A minibinder for a transcobalamin-like domain

An arginine on a target loop stood out at this site, with a helix and two strands of the binder gathered around it. The target was a transcobalamin-like C-terminal domain-containing protein from a Planctomycetaceae bacterium. Every structure and binding effect described here was computed, and none was measured.

The target sequence was: MRSKHGHIASPNRPGPRPGFLSWSLLSIFLTTGLALTTTAKDDAASRPNEGVKMIIDYGDGVQKHFTALSWKKGMTCLDALNQAKTHPRGIRFSYRGKGARGFLTTIDGLKNEGQGKNWIYRVNGKLGDRSFAIQTLNQGDVTLWNFGQYK

The 67-residue starting binder was: NSEEEERELRRIVKEIVEYMKNSDMKELLIIHDFLDLEIEAEKDPDGEIEVIVRDENGEVVMSHRAQ

A model of the two together, with the target as the first chain:
Amino acid sequence: MRSKHGHIASPNRPGPRPGFLSWSLLSIFLTTGLALTTTAKDDAASRPNEGVKMIIDYGDGVQKHFTALSWKKGMTCLDALNQAKTHPRGIRFSYRGKGARGFLTTIDGLKNEGQGKNWIYRVNGKLGDRSFAIQTLNQGDVTLWNFGQYK
Amino acid sequence: NSEEEERELRRIVKEIVEYMKNSDMKELLIIHDFLDLEIEAEKDPDGEIEVIVRDENGEVVMSHRAQ
Repeated sequence: MRSKHGHIASPNRPGPRPGFLSWSLLSIFLTTGLALTTTAKDDAASRPNEGVKMIIDYGDGVQKHFTALSWKKGMTCLDALNQAKTHPRGIRFSYRGKGARGFLTTIDGLKNEGQGKNWIYRVNGKLGDRSFAIQTLNQGDVTLWNFGQYK
Repeated sequence: NSEEEERELRRIVKEIVEYMKNSDMKELLIIHDFLDLEIEAEKDPDGEIEVIVRDENGEVVMSHRAQ
């Protein structure tokens, strides 16, 4: 009934369905060997070591990156999320509780599932051992929020 | 900006991976005028595909890696 389509039909997929993909692919350029390496990114190192990086891993292979959040002494993971919320390409998030009892529940519409995937954070690869709302960050830290299963 | 636009971007990067999985295309570059984004995708010899989305300053704002 539903198993037939999509991946099989090379002719059925030569052009994506007009209504569906015309929006998504309006500006597609097919390039052979265009490598956008390096150049302006060296200047983008305009000393962001005064800042913090945050990565949101949605658990499906997609990551969202904030490469230059502003850092201040005393900044917490909650402060970083609040900056990310107001960023032009920001996130939405929700949490319960306050301070040491703060507990993140949702990022970008993905809500903790309990037995399934949940939001887990790490700072510089180390699993958080306290509430994100009181976990302070140092200049240059990289935080990761991962929608996954805790091992 | 709009949560809806960011959700659409996530969908687009996944769709790009699906297109590249089913083709001989090794590289793809998309310039998305109304969001000021540049989307680059590459398939390595092992068939792993990486999509990187950059803003107008060259900063990575989204990525997707899949086989």

That arginine, target R89, touched binder E6, L37 and V61. The binder's fourth strand paired backbone to backbone with target G61, Q63 and H65, while its first helix lay over target Y58, D60 and V62. Each mutant was built on the current lead and compared with it.

We begin with L9W and I12H in the helix, combined with L29V in the first strand. Neither helix residue had a steady target contact, and L29 only grazed target I28 and F29. In simulations, this mutant was predicted to bind far less favorably than the starting design. It docked differently, with W9 against target F20, H12 making no lasting contact, and V29 pairing with target Q63 and H65 beside K64. The first strand had apparently taken the fourth strand's partners, though no single mutation could be blamed.

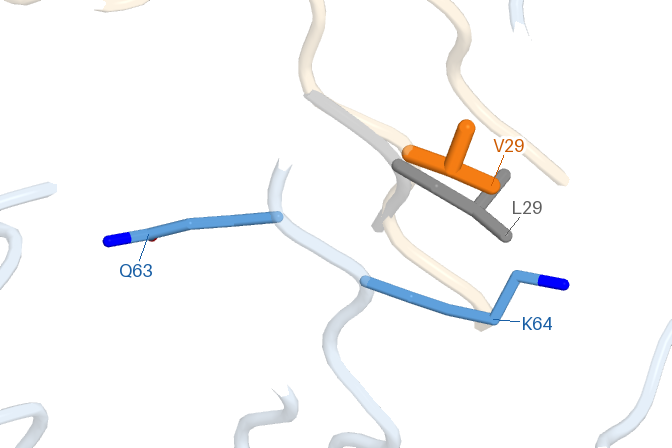
L29V near target Q63 and K64, with the old side chain gray, the new one orange and target residues blue. Here and below, any dashes link polar atoms that lie close in one sampled model; the text follows the consensus of the predictions, so the two can differ.

K14T shortened a helix lysine that lay against target D60 and V62 and formed a salt bridge with D60. Predicted affinity fell. The pose shifted, and threonine merely brushed target V62, probably lacking both the reach and the charge to engage the aspartate.

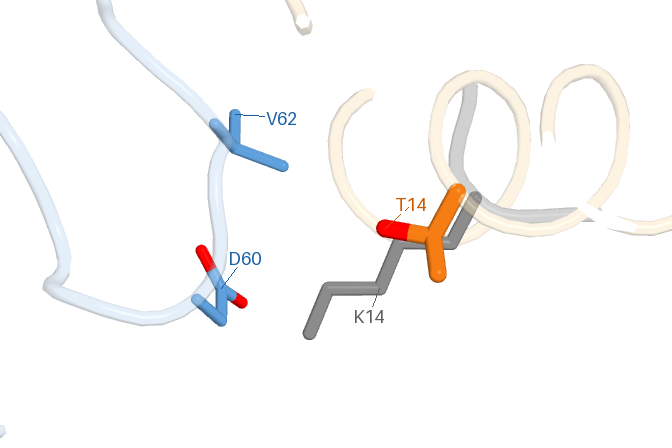
K14T with target D60 and V62.

L37Q put a polar amide in the second strand, where leucine had rested on target R89. The computed outcome was a steep decline in binding, with no reliable docked arrangement. Arginine has a hydrocarbon stem beneath its charged tip, and leucine probably suited that stem better than glutamine did.

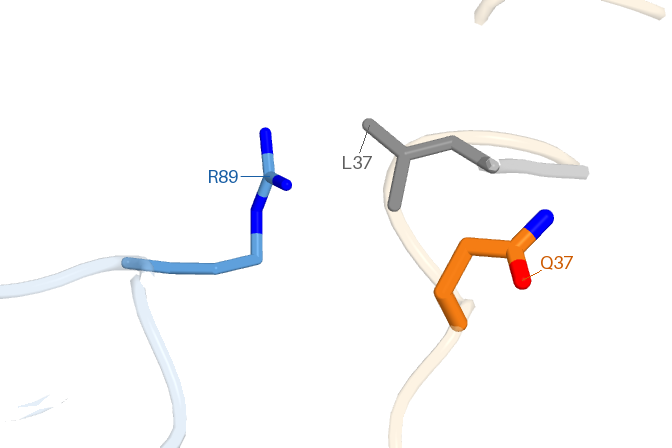
L37Q with target R89.

E3A, R10N and I30R came together, replacing residues that touched target R92, Y58 and I28, respectively. The modelled interaction was severely undermined, and no convincing pose emerged. Two helix contacts may have gone at once, but the three effects could not be separated.

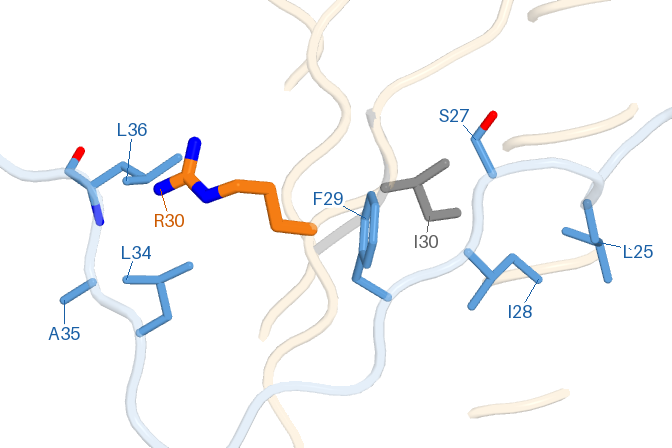
I30R with nearby target residues, including L25, I28 and F29.

L9I swapped a helix leucine with no steady target contact for its isomer. This was predicted to be a much poorer binder than the current lead, and it could not be placed with confidence. The contacts offered no explanation. Isoleucine branches closer to the backbone, so it may have disturbed the helix or its fit within the binder.

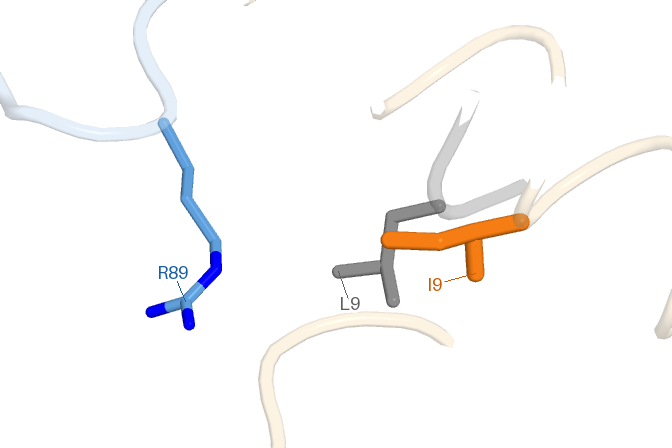
L9I with target R89.

E15T, Y19R and L29F altered the margins: E15 skimmed target L21, Y19 leaned on it, and L29 lightly touched target I28 and F29. The prediction was weaker binding. In a different pose, T15 and R19 held no steady contacts and F29 met target P14. Any of the three could have prompted the rearrangement.

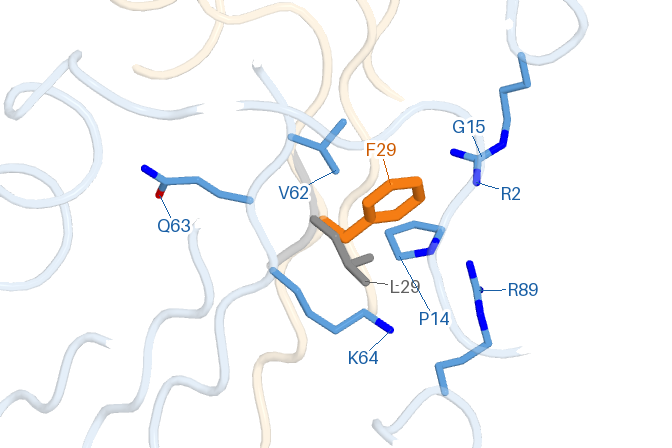
L29F among target residues including P14, V62, K64 and R89.

E8F introduced an aromatic ring at a helix position with no lasting target contact. The simulated complex was less favorable than the current lead's. Phenylalanine found no partner either, although the pose moved and binder E56 gained a salt bridge to target R89. Those contacts did not explain the decline.

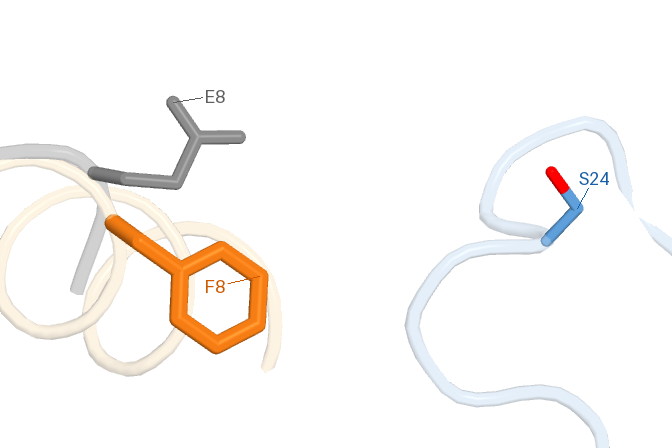
E8F with target S24.

K14M returned to the lysine over target D60 and V62, keeping a long side chain while removing its charge. Predicted affinity dropped sharply, and no dependable pose was found. Taken with K14T, this suggested that the salt bridge to target D60 mattered and that length alone could not replace it.

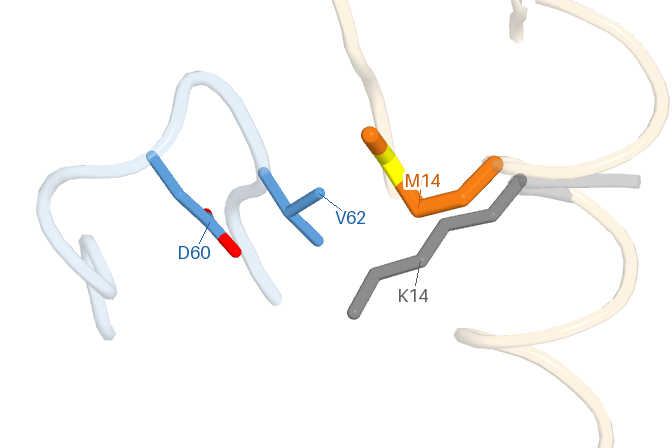
K14M with target D60 and V62.

H64A trimmed a fourth-strand histidine that touched target G61 and V62 and hydrogen-bonded to the G61 backbone. The computed outcome was an improvement, and this mutant became the current lead. Alanine kept only the contact with target V62, in a shifted pose. A smaller side chain may have let the paired strands settle more comfortably, outweighing the lost hydrogen bond.

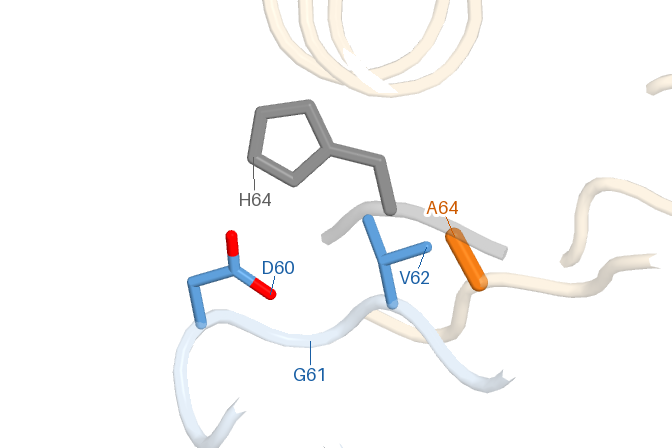
H64A with target D60, G61 and V62.

E6M removed the charge from a helix glutamate that formed salt bridges with target K64 and R89 and lay along R89. The modelled interaction was weakened. Methionine still touched both residues, and binder E56 picked up a salt bridge to target R89 as the pose adjusted. Neither seemed to compensate for removing an acid from between positive side chains.

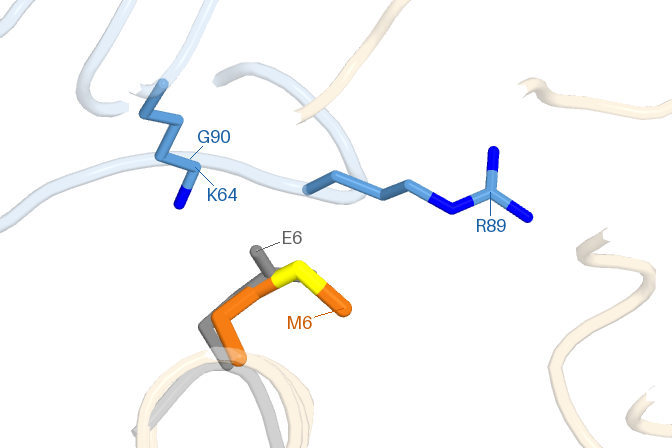
E6M with target K64, R89 and G90.

I30H changed a first-strand residue that, in the current lead, no longer touched the target steadily. This mutant was predicted to be on par with the lead and was not kept. The pose moved, but histidine also stayed clear of the target, which may explain the tolerance.

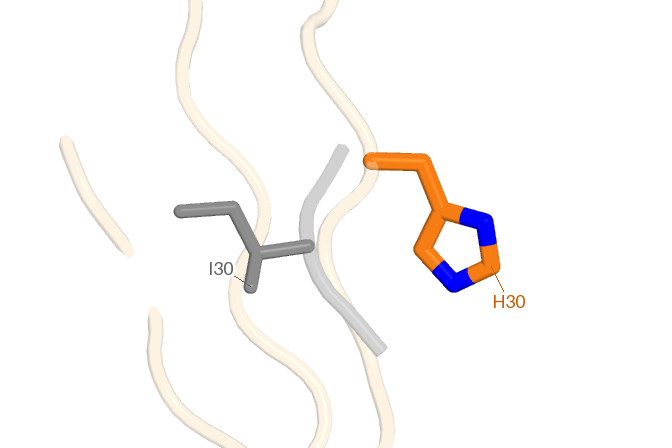
I30H, with no target residue close enough to show.

E8P, M25G and L28A changed the helix, a loop and the first strand, all at positions without steady target contacts. The prediction was poorer binding. The new residues also made none, but in the shifted pose binder E3 left target R92, and binder E6 lost its bridge to target K64 and its contact with R89. Binder R7 hydrogen-bonded to the target G90 backbone, at the price of approaching the like charges of target K64 and R92. Proline could have distorted the helix, though it was not tested alone.

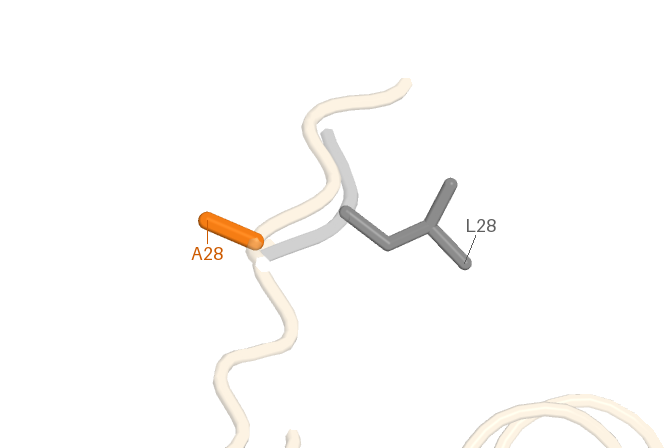
L28A, with no target residue in range.

E5I replaced a helix glutamate that had no persistent partner on the target. This mutant was predicted to bind less favorably than the current lead. The pose shifted and isoleucine gained no steady contact, leaving the cause unclear.

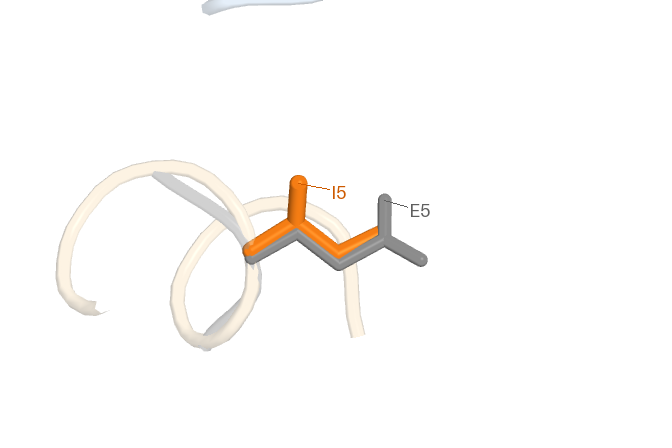
E5I, with no target residue nearby.

L9E put an acid in place of the helix leucine, which still had no steady target contact. Predicted affinity was reduced. E9 formed a salt bridge with target K64, but the pose shifted: binder E3 gave up target R92 for G109, and binder E6 came off target R89, hydrogen-bonding to Y58 close to the like-charged D108. As with L9I, the result hinted that leucine helped position the helix.

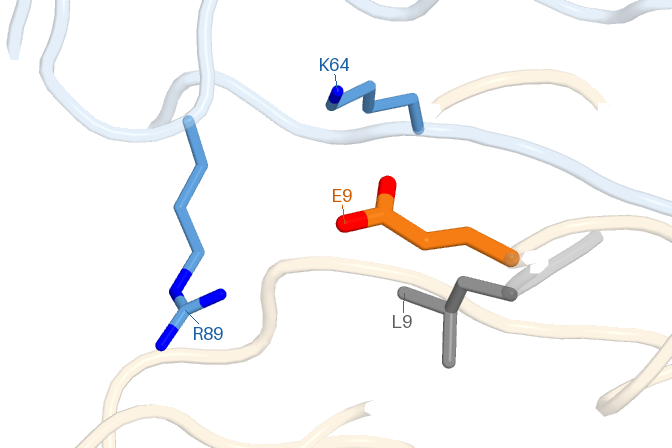
L9E with target K64 and R89.

R10H, L29S and I30L were combined. R10 lay on target Y58 and V62, L29 grazed target S27, and I30 had no steady contact. Computed binding improved, and all three passed into the current lead. With the pose adjusted, H10 kept both contacts and added a hydrogen bond to target D60, S29 had no lasting partner, and L30 met target L25. Histidine's compact, polar ring plausibly suited this mix of nonpolar surface and acid, but the credit belonged to the set.

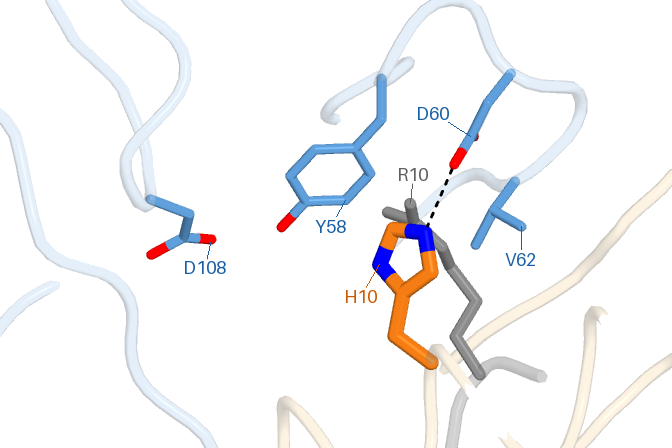
R10H with target Y58, D60, V62 and D108.

E6K reversed the charge of the glutamate that bridged to target K64 and rested on R89. The modelled interaction was undermined. Lysine touched target R89 and G90 and hydrogen-bonded to the G90 backbone, but the salt bridge was gone, and the shift took binder V61 off target R89. Like E6M, this pointed to a preference for negative charge here.

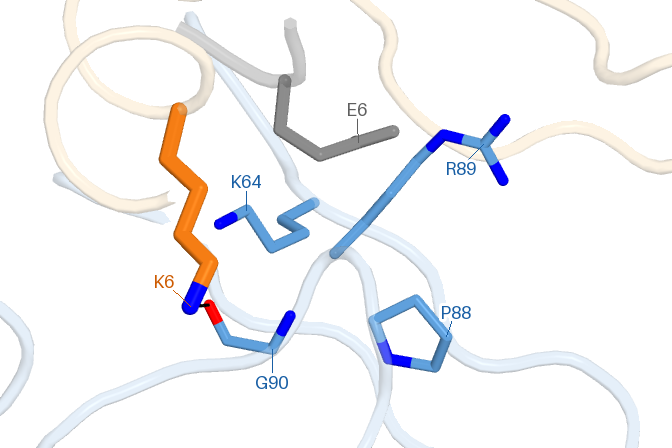
E6K with target K64, P88, R89 and G90.

I31P placed proline in the first strand, where isoleucine made no steady target contact. It was expected to bind about as well as the current lead, which stayed in place. The pose shifted and proline made no lasting contact either. Proline often disrupts strands, so this stretch perhaps contributed little to the interface.

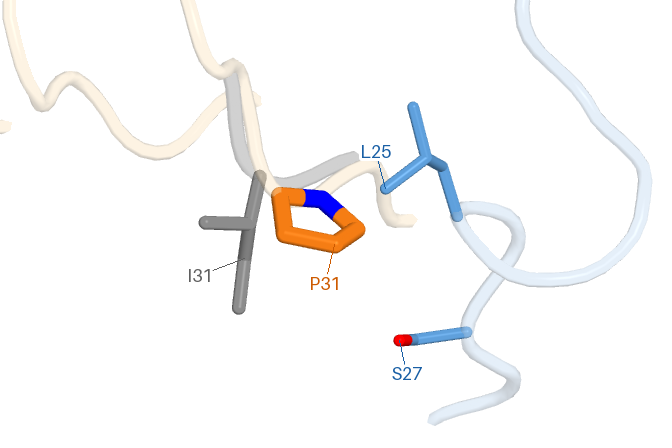
I31P with target L25 and S27.

H32L changed the neighboring histidine, also without a steady target partner. The prediction was stronger binding, and this mutant became the current lead. The pose moved, yet leucine made no steady contact. Any benefit was presumably indirect, perhaps through the binder's own packing.

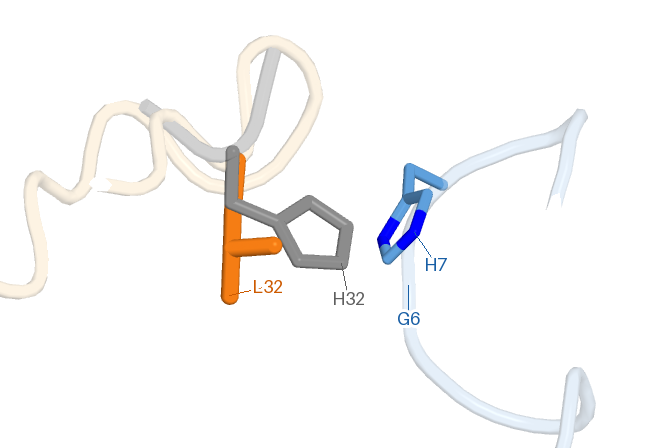
H32L with target G6 and H7.

S29H enlarged a first-strand serine that had no lasting target contact. In simulations, this mutant was predicted to bind about as favorably as the current lead, and it was not adopted. Histidine brushed target S27, and binder I31 met target F29 in the shifted pose, but these peripheral contacts apparently added little.

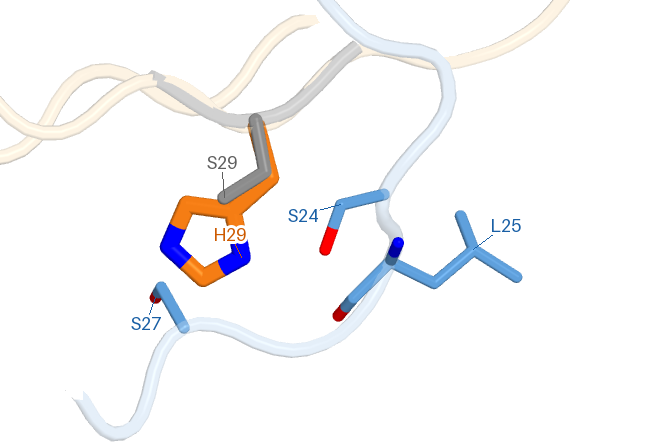
S29H with target S24, L25 and S27.

The best design overall therefore carried R10H, L29S, I30L, H32L and H64A. It was predicted to bind far better than the starting design, with a confidently modelled interface.

Its sequence was: NSEEEERELHRIVKEIVEYMKNSDMKELSLILDFLDLEIEAEKDPDGEIEVIVRDENGEVVMSARAQ

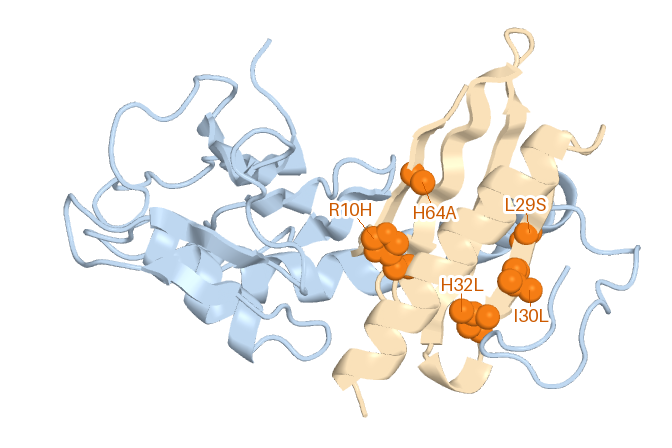
The final complex, with the target pale blue, the binder pale orange and side chains that differ from the start as orange spheres.

What the predictions favored against this target was a paired strand flanked by well-matched charges. Binder V61, S63 and R65 hydrogen-bonded through their backbones to target H65, Q63 and G61, supported by binder E59 at target T67, V60 at H65 and M62 at V62. At binder position 64, a small alanine was preferred to histidine.

On the helix, the models favored an acid at position 6 for target K64 and a lysine at 14 for target D60. Binder E3 paired with target R92, and H10 covered target Y58 and V62 while bonding to D60, although neither position was tested alone. Target R89 was best served by nonpolar leucine at binder position 37, alongside binder V61 and a backbone hydrogen bond from binder L35. Leucine was also preferred at binder positions 9 and 32, despite making no steady target contact.

The predictions argued against removing the charge at binder position 6 or 14, putting a polar amide at 37, or exchanging the glutamates at 5 and 8 for hydrophobic residues. They also discouraged adding a salt bridge that displaced existing ones, and treating a residue as free to change simply because it did not touch the target.